# Antibody mutations against a bacterial copper chaperone

A histidine lodged between two cysteines, near the start of a helix, is the most distinctive residue of this site. The target is a bacterial copper chaperone, and the binder is an antibody Fv made of heavy-chain and light-chain variable domains.

Target sequence: MTITLTVNGMNCGHCTQTITKAIMAIDAKATVETDIPSKTVKVSTEVDREKISAAVVDAGYDVLSIV

Starting binder: VH: EVQLVESGGGLVQPGGSLRLSCAASGFTISMKWMNWVRQAPGKGLEWVGEILKLGITVTTHYAESVKGRFTISRDDSKNSLYLQMNSLKTEDTAVYYCARNDIKDEDDDDENYHVNPWGQGTTVTVSS VL: DIVMTQTPLSLSVTPGQPASISCKSSQSVLWNKGKYLLNWVLQKPGQSPQRLIYEASNRDSGVPDRFSGSGSGTDFTLKISRVEAEDVGVYYCMQFASLPTFGQGTKLEIK

The predicted pose of the binder on its target:
């Protein structure tokens, strides 16, 4: 299942690394594609979208939308 | 000993292509931000792009001046980083360095390998 | 992009005297984990760049303690307490709190 989050504050490579690690901590099988210009994080996962969003928020980033 | 060795530079005409290589030794490039940085003759340092691989997830970022023309890739079995440069312009003339640029605590790396090495550089000349 | 502005662009220093280089960023380089993602890099004549200071204030291994980094937010300083002949070269500040950018460089010479 593919989830796309729009994330505020993802401005650098280490920001994308932090977000990716937070998601992988709750689903080690997830793939995470980040795009800094569009501020999007595309996640392939079996974990509920609410848990994915919570992991990103807990890592210190605002989730603006989920599709 | 930690080392990065660039190769593949040369003379190429505008519009041409060139592929640079960077061989790492003394550390593995796994889970490390690897970077390309360039320096035009008589000018300062300019970041070109970066790559990170976490598990199967590969993340790349590029400077706007090279986006769409340059592609960074890696081969973990050869502990090597690559820069494919297409549609080269005269303003791409520079010495190209590979470098490791990471945050010590966030890279899961051993503190014994807290070194941010730069290679010796390889020269790319784009001229008609 | 975060613009990094270094001053001065050139220094000429008598051996044994102190030197100070300023680096200002157009936006904060504070990362959300409380670290300043700012490095100082030295390029000696004819050599590759080498990192001296990471996270604004930490010296890399093998860097003499006469080098020190300080600052916060958008204002950062590299100081050399006693300049030696081997310190000649171009000093760059570099941030990666956004996509990485370098300052223009400060050339240090011995007079």
């Amino acid at each position: 299942m593919t989830i796309t989050l729009t994330v505020n504050g993802m401005n650098c490579g280490h920001c994308t690394q932090t977000i990716t690690k937070a998601i992988m901590a709750i689903d080690a099988k997830a793939t995470v594609e980040t795009d800094i210009p569009s501020k999007t994080v595309k996640v392939s996962t079996e974990v509920d979208r609410e848990k994915i969003s919570a992991a990103v928020v807990d890592a210190g980033y605002d989730v603006l939308s989920i599709v | 000993e930690v080392q990065l060795v660039e190769s593949g530079g040369g003379l190429v005409q505008p519009g041409g292509s060139l592929r640079l290589s960077c061989a790492a030794s003394g550390f593995t490039i796994s889970m490390k931000w690897m970077n390309w940085v360039r320096q035009a003759p008589g000018k300062g340092l300019e970041w070109v792009g970066e790559i990170l691989k976490l598990g199967i997830t590969v993340t790349t970022h590029y400077a706007e001046s090279v986006k769409g023309r340059f592609t960074i890739s890696r081969d973990d079995s050869k502990n090597s980083l690559y820069l494919q440069m297409n549609s080269l312009k005269t303003e791409d003339t520079a010495v190209y360095y590979c470098a490791r640029n990471d945050i010590k605590d966030e890279d899961d790396d051993d503190e014994n390998y807290h070194v941010n090495p730069w290679g010796q550089g390889t020269t790319v000349t784009v001229s008609s | 992009d975060i613009v990094m502005t270094q001053t001065p662009l050139s220094l000429s220093v008598t051996p044994g005297q102190p030197a100070s280089i300023s680096c200002k960023s157009s936006q904060s380089v504070l990362w959300n984990k409380g670290k300043y993602l700012l490095n100082w890099v030295l390029q000696k004549p004819g050599q590759s760049p080498q990192r001296l200071i990471y996270e604004a204030s930490n010296r890399d291994s093998g860097v003499p303690d006469r080098f020190s980094g300080s600052g916060s937010g958008t204002d950062f300083t590299l100081k050399i307490s006693r300049v030696e002949a081997e310190d000649v070269g171009v000093y760059y500040c570099m941030q990666f709190a956004s996509l990485p950018t370098f300052g223009q460089g400060t050339k240090l010479e011995i007079k």

Every structure and outcome here is a computed prediction, untested by experiment. Numbering runs sequentially along each chain and follows no antibody scheme. Each design is made from, and compared with, the best so far, called the incumbent. The first incumbent is the starting binder, which has no reliable pose on the target.

## 1. Light-chain W31H+S98L

Light-chain W31 in CDR-L1 and S98 in CDR-L3 have no assignable contacts. What would you expect from histidine and leucine in their places?

Prediction: Expect weaker binding. The pose remains uncertain, so contacts cannot explain the loss.

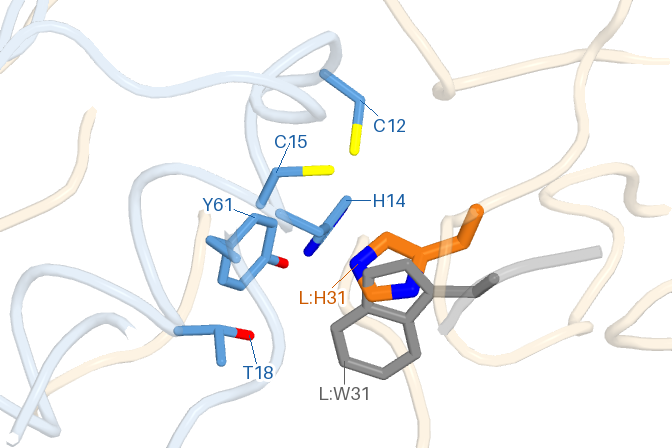
Light-chain W31H near target H14, C15 and Y61, with the old side chain gray, the new one orange and target residues blue. Only one of the repeated predictions is pictured each time, with dashes for its possible hydrogen bonds; a bond that most other predictions lack is treated as absent in the text.

## 2. Heavy-chain E106I

Heavy-chain E106, in an acidic stretch of CDR-H3, has no known partner. For binding, is isoleucine an upgrade or a downgrade?

Prediction: A computed downgrade, with no dependable pose. A hydrophobic side chain may sit poorly in such a polar loop.

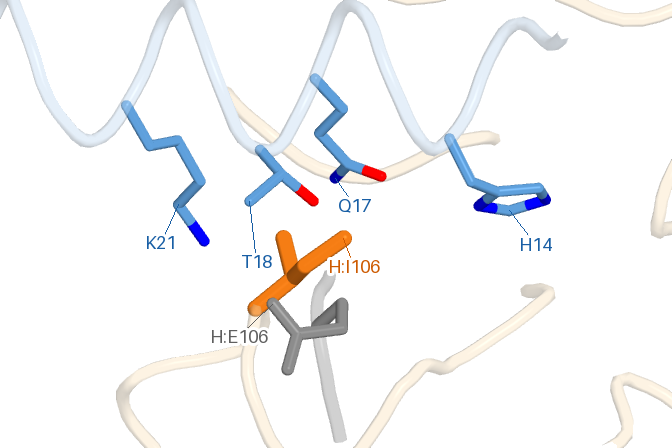
Heavy-chain E106I with target H14, Q17, T18 and K21.

## 3. Heavy-chain E106T + light-chain S98I

Both positions, still without defined contacts, receive beta-branched side chains. Is this version a better binder than the incumbent?

Prediction: No, it is modelled as a poorer binder. Its placement is unresolved, and the two effects cannot be separated.

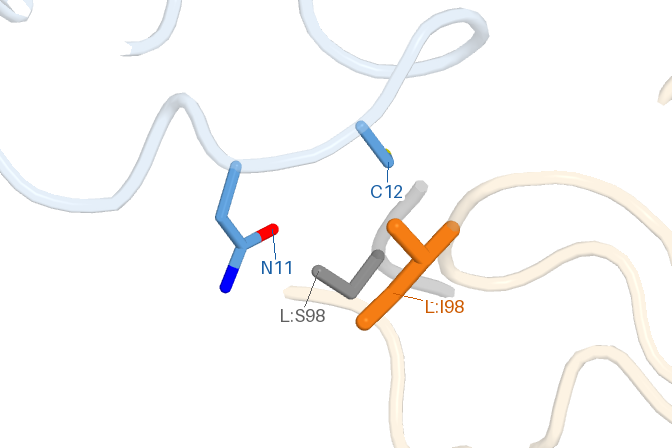
Light-chain S98I with target N11 and C12.

## 4. Heavy-chain D108Y + light-chain W31T

CDR-H3 gains an aromatic side chain and CDR-L1 loses one, at positions with no established partners. Does the binder hold the target any differently?

Prediction: Yes, its predicted hold weakens. No trustworthy pose emerges to show why.

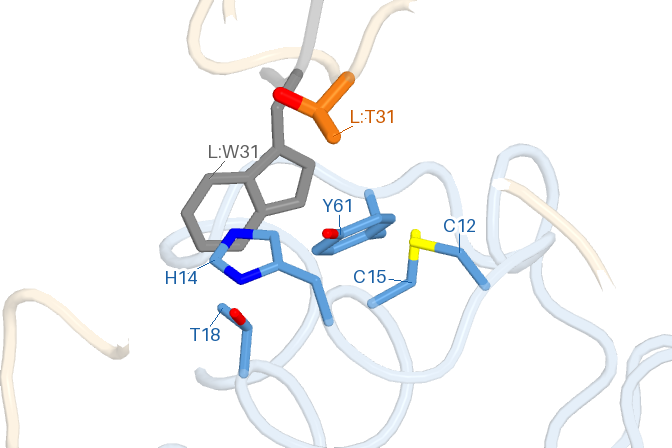
Light-chain W31T with target H14, C15 and Y61.

## 5. Heavy-chain I103D

Heavy-chain I103 is a hydrophobic CDR-H3 residue whose contacts are undetermined. What would you expect from aspartate?

Prediction: Expect weaker binding. The pose stays unsettled, though another negative charge may be unwelcome in an already acidic loop.

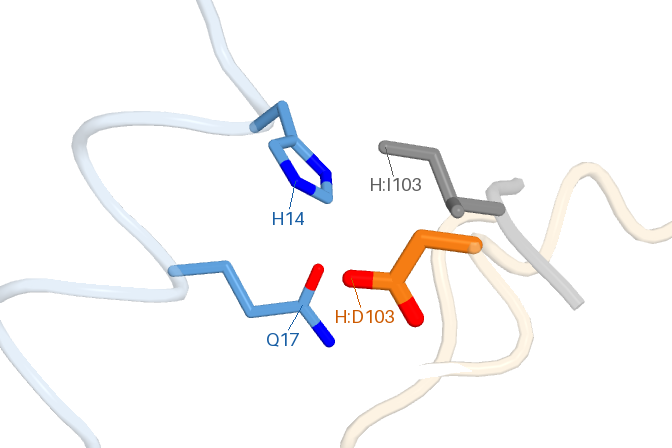
Heavy-chain I103D with target H14 and Q17.

## 6. Heavy-chain D108E + light-chain S98T

These conservative mutations each add a carbon to a residue without known contacts. Is the pair an upgrade or a downgrade?

Prediction: Neither; it is a sideways move in predicted binding. Heavy-chain E108 finds no lasting partner, while light-chain T98 grazes target N11 and C12. The starting binder remains the incumbent.

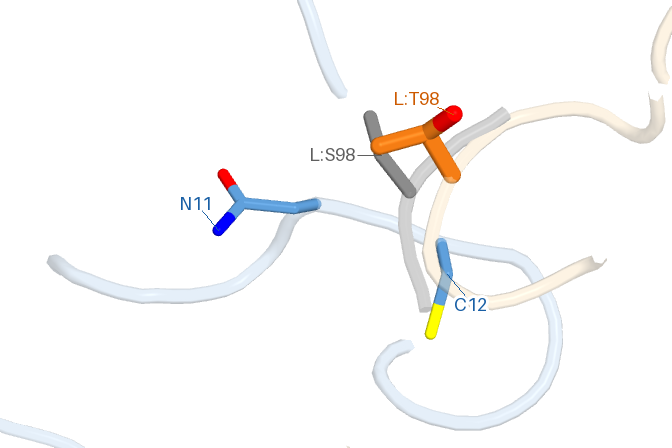
Light-chain S98T with target N11 and C12.

## 7. Heavy-chain L54W + light-chain L99Q

Two leucines with unassigned contacts change, becoming bulkier in CDR-H2 and polar in CDR-L3. Does this version bind better than the incumbent?

Prediction: No, it is expected to bind more poorly. Without a credible pose, the cause stays open.

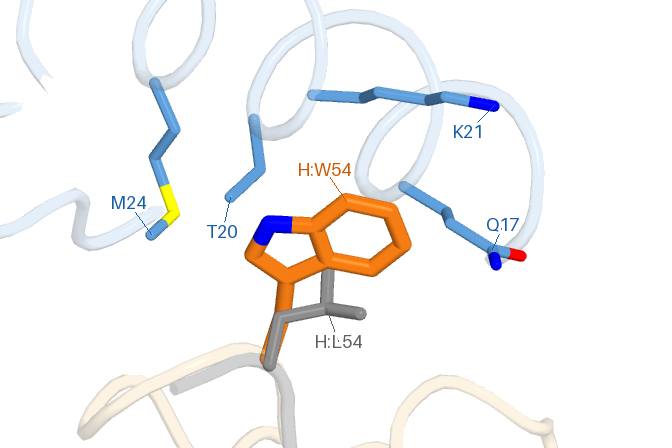
Heavy-chain L54W with target Q17, T20, K21 and M24.

## 8. Heavy-chain E50F+T57L

Two polar CDR-H2 residues, neither reliably placed against the target, become hydrophobic. Does the binder's hold change?

Prediction: Yes, the modelled hold loosens. The binder still has no clear placement, and either mutation could be responsible.

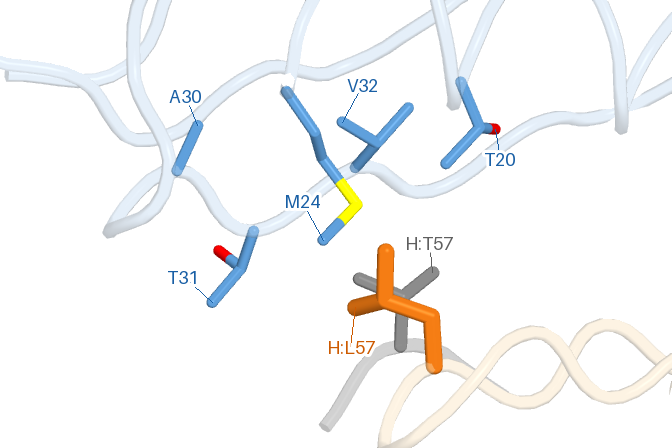
Heavy-chain T57L with target T20, A30, T31 and V32.

## 9. Heavy-chain L54V + light-chain F96Y

The CDR-H2 leucine shortens and a CDR-L3 phenylalanine gains a hydroxyl. Neither has defined contacts in the incumbent. What would you expect?

Prediction: Expect weaker binding. Both changes are chemically modest, and the pose is too uncertain to explain their cost.

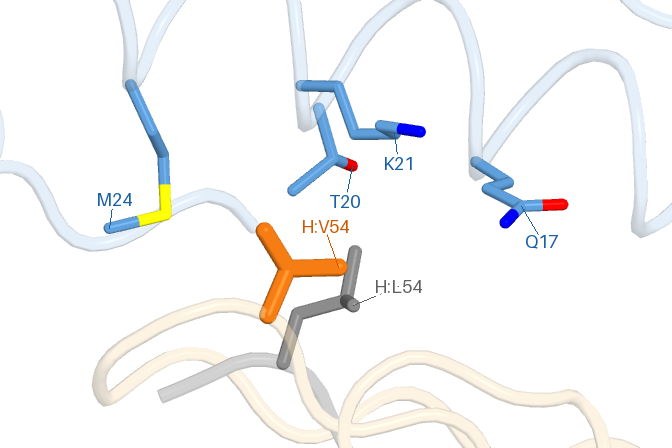
Heavy-chain L54V with target Q17, T20, K21 and M24.

## 10. Heavy-chain N101L

Heavy-chain N101, early in CDR-H3, has no identified target partner. Is leucine an upgrade or a downgrade?

Prediction: A predicted downgrade, again without a firm pose. Leucine is similar in size but lacks the amide, which might help shape the loop.

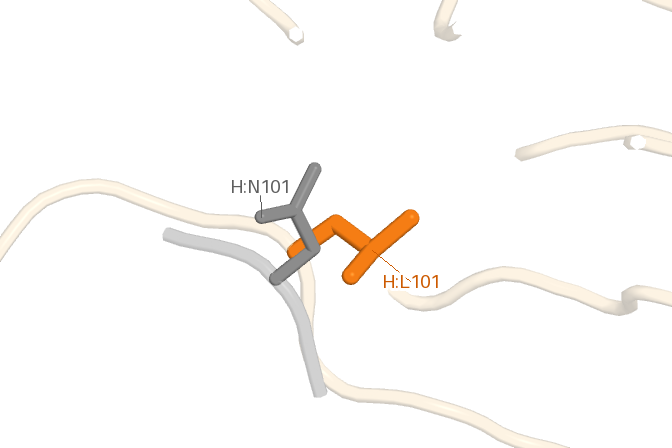
Heavy-chain N101L, with the old binder laid onto the new pose and no target residue close enough to draw.

## 11. Heavy-chain L54S+E106D

The CDR-H2 leucine becomes small and polar, and the CDR-H3 glutamate becomes a shorter acid. Their earlier contacts are unknown. Is this a better binder?

Prediction: No, it is computed to be poorer, with no reliable contacts to interpret. Tryptophan, valine and serine at heavy-chain 54 all appear in losing designs, but always beside another mutation.

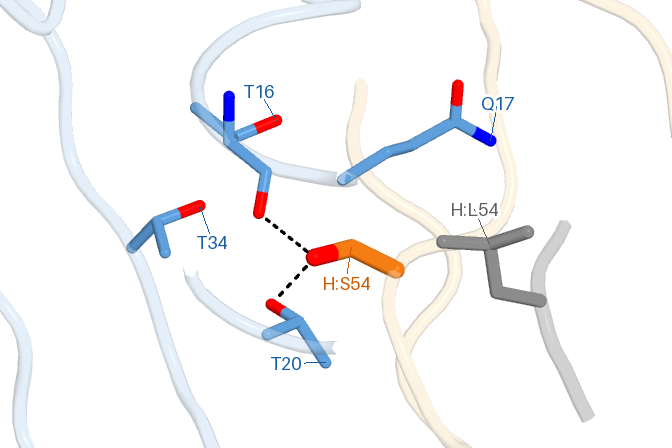
Heavy-chain L54S with target T16, Q17, T20 and T34, the old binder laid onto the new pose.

## 12. Light-chain N32R+S98G

CDR-L1 gains a long, positive side chain while CDR-L3 loses a small one. Neither old residue has assignable contacts. Does the binder hold on any differently?

Prediction: Yes, it is predicted to hold on far better, and this design becomes the incumbent. In a now credible pose, light-chain R32 hydrogen-bonds to the backbone of target A59, and light-chain G98 brushes target N11 and C12. Arginine plausibly reaches a carbonyl too distant for asparagine, while glycine may ease the fit beside the target's cysteine-bearing loop. Neither mutation is tested alone, so the gain belongs to the pair.

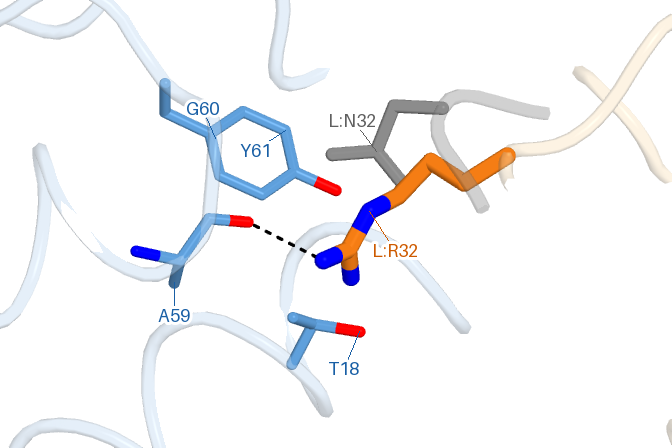
Light-chain N32R with target T18, A59, G60 and Y61.

## 13. Light-chain L99W

Light-chain L99 in CDR-L3 makes only glancing contact with target N11 and I36. What would you expect from tryptophan?

Prediction: Expect far weaker binding. The binder no longer has a dependable pose. Light contact need not mean spare room, and the large indole may crowd this part of the interface.

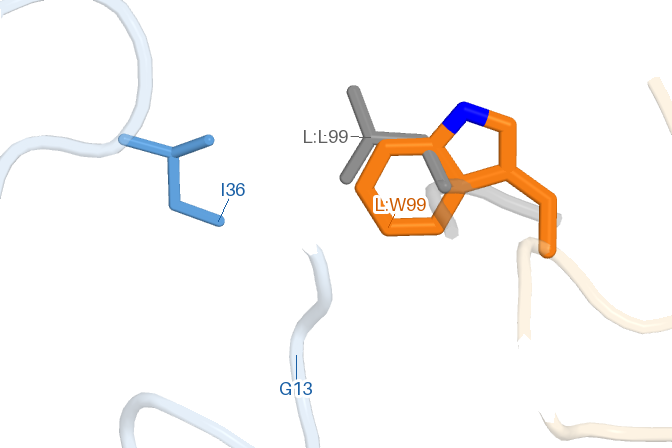
Light-chain L99W with target G13 and I36.

## 14. Heavy-chain T57Y+T59Y

In CDR-H2, heavy-chain T57 rests against target T20 and V32 and hydrogen-bonds to the V32 backbone. Heavy-chain T59 skims target T16 and T34. Are two tyrosines an upgrade or a downgrade?

Prediction: A modelled downgrade. Heavy-chain Y57 lies against target M24 and T31 and bonds to the target's A30 backbone. Heavy-chain Y59 meets target T20 and hydrogen-bonds to both it and the V32 backbone. Meanwhile, heavy-chain I56 loses its packing against target T31, suggesting that the rings gain their contacts by displacing the loop.

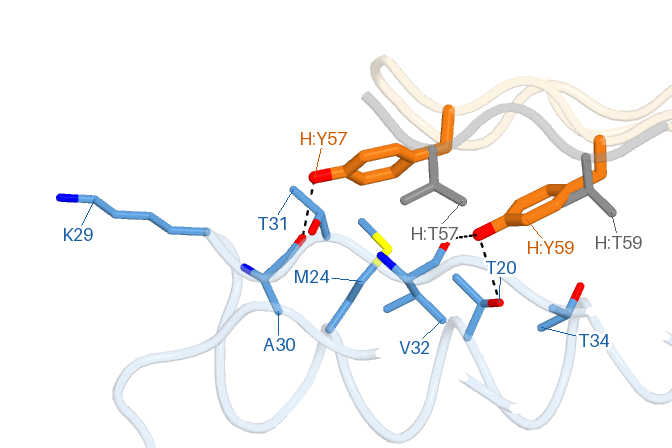
Heavy-chain T57Y+T59Y with target T20, M24, A30, T31 and V32.

## 15. Heavy-chain T57Y

Here only heavy-chain T57 changes, the residue that contacts target T20 and V32. Is this version a better binder than the incumbent?

Prediction: No, it is predicted to be poorer. Tyrosine keeps the packing against both residues and hydrogen-bonds to target T34, but gives up the bond to the target's V32 backbone. Its hydroxyl probably sits too far out to replace threonine's.

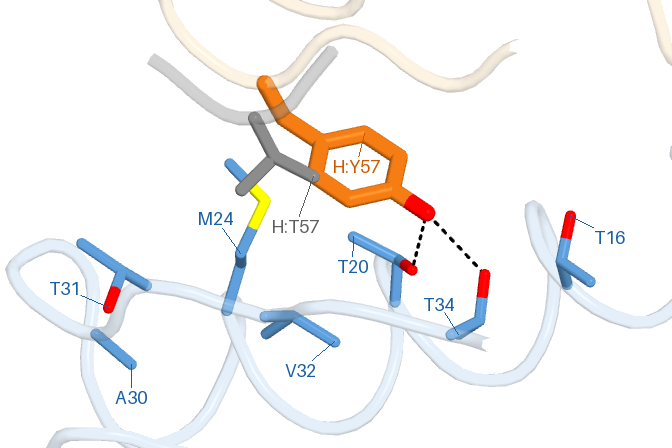
Heavy-chain T57Y with target T20, V32 and T34.

## 16. Heavy-chain I56H+D102Y

Heavy-chain I56 in CDR-H2 leans on target T31, and heavy-chain D102 in CDR-H3 just reaches target H14. With histidine and tyrosine swapped in, does the hold change?

Prediction: Yes, the computed hold improves, and both mutations join the incumbent. Heavy-chain H56 only grazes target T31, and heavy-chain Y102 only grazes target H14, so contacts do not explain the gain. Less charge in CDR-H3 might help, but neither mutation is isolated.

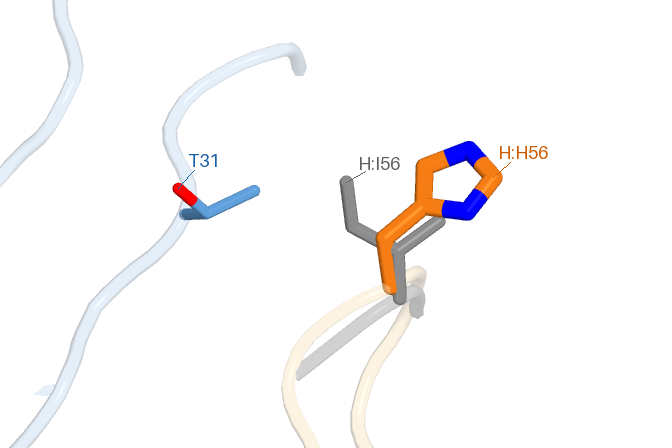
Heavy-chain I56H with target T31.

## 17. Heavy-chain N112D + light-chain W31F

Heavy-chain N112 in CDR-H3 has no persistent target contact, whereas light-chain W31 presses against target H14 and C15. What would you expect from aspartate and phenylalanine?

Prediction: Expect weaker binding. Heavy-chain D112 also lacks a steady partner, and light-chain F31 still meets target H14 and C15. The losses lie elsewhere: heavy-chain D107 stops packing against target H14, and light-chain R32 loses the incumbent's hydrogen bonds to target Y61 and the A59 backbone. The smaller ring or the added charge may shift the surrounding loops.

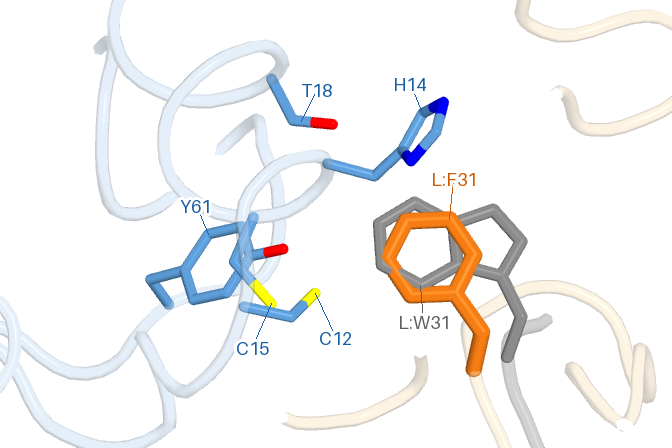
Light-chain W31F with target H14, C15 and Y61.

## 18. Heavy-chain T57N

Heavy-chain T57 still sits against target T20 and V32, bonded to the latter's backbone. Is asparagine an upgrade or a downgrade?

Prediction: A predicted upgrade, and the new incumbent. Heavy-chain N57 keeps those contacts, adds packing against target T31 and bonds to the target's A30 backbone. Neighbouring heavy-chain H56 now nestles against target A30 and hydrogen-bonds to the backbone at target K29 and A30. A compact amide that both donates and accepts hydrogen bonds seems to match this exposed backbone better than threonine or tyrosine does.

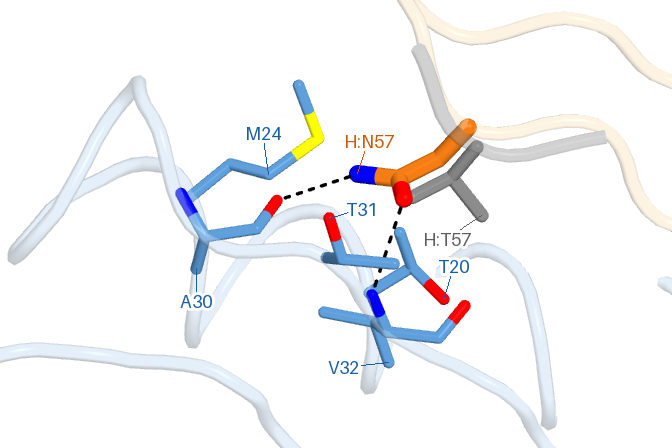
Heavy-chain T57N with target T20, A30, T31 and V32.

## The best design overall

Design 18 carries light-chain N32R+S98G and heavy-chain I56H+T57N+D102Y. It is predicted to bind far better than the starting binder, with a confidently modelled interface.

Final binder: VH: EVQLVESGGGLVQPGGSLRLSCAASGFTISMKWMNWVRQAPGKGLEWVGEILKLGHNVTTHYAESVKGRFTISRDDSKNSLYLQMNSLKTEDTAVYYCARNYIKDEDDDDENYHVNPWGQGTTVTVSS VL: DIVMTQTPLSLSVTPGQPASISCKSSQSVLWRKGKYLLNWVLQKPGQSPQRLIYEASNRDSGVPDRFSGSGSGTDFTLKISRVEAEDVGVYYCMQFAGLPTFGQGTKLEIK

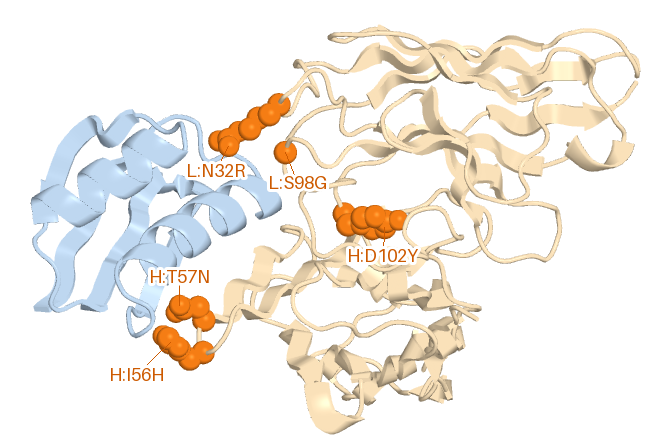
The whole final complex, with the target pale blue, the binder pale orange and side chains that differ from the start as orange spheres.

## What this target wants from a binder

The predictions favor surrounding target H14 with aromatic and hydrophobic side chains: heavy-chain W33 and I103, and light-chain W31 and F96. Heavy-chain D107 adds a carboxylate that hydrogen-bonds to target H14 and Q17, and heavy-chain W33 also bonds to that glutamine. Along the helix, heavy-chain L52 covers target Q17 and heavy-chain L54 covers target T20 and K21, while heavy-chain H61 in the framework meets target I36. Heavy-chain W33, L52, H61 and D107 are never varied, so their roles rest on modelled contacts alone.

On either side, the predictions favor polar groups that reach target backbone. Light-chain R32 offers a long donor to target A59 and also bonds to target Y61. Heavy-chain H56 and N57 offer compact partners to target K29, A30 and V32. Light-chain G98 and heavy-chain Y102 accompany gains, but only heavy-chain T57N improves a design as a single mutation.

The predictions disfavor tryptophan at light-chain 99 most strongly. In the heavy chain, they also disfavor tyrosine at 57, leucine at 101, aspartate at 103 and isoleucine at 106. Replacing light-chain W31 or heavy-chain L54 looks unpromising too, although that evidence comes only from paired mutations.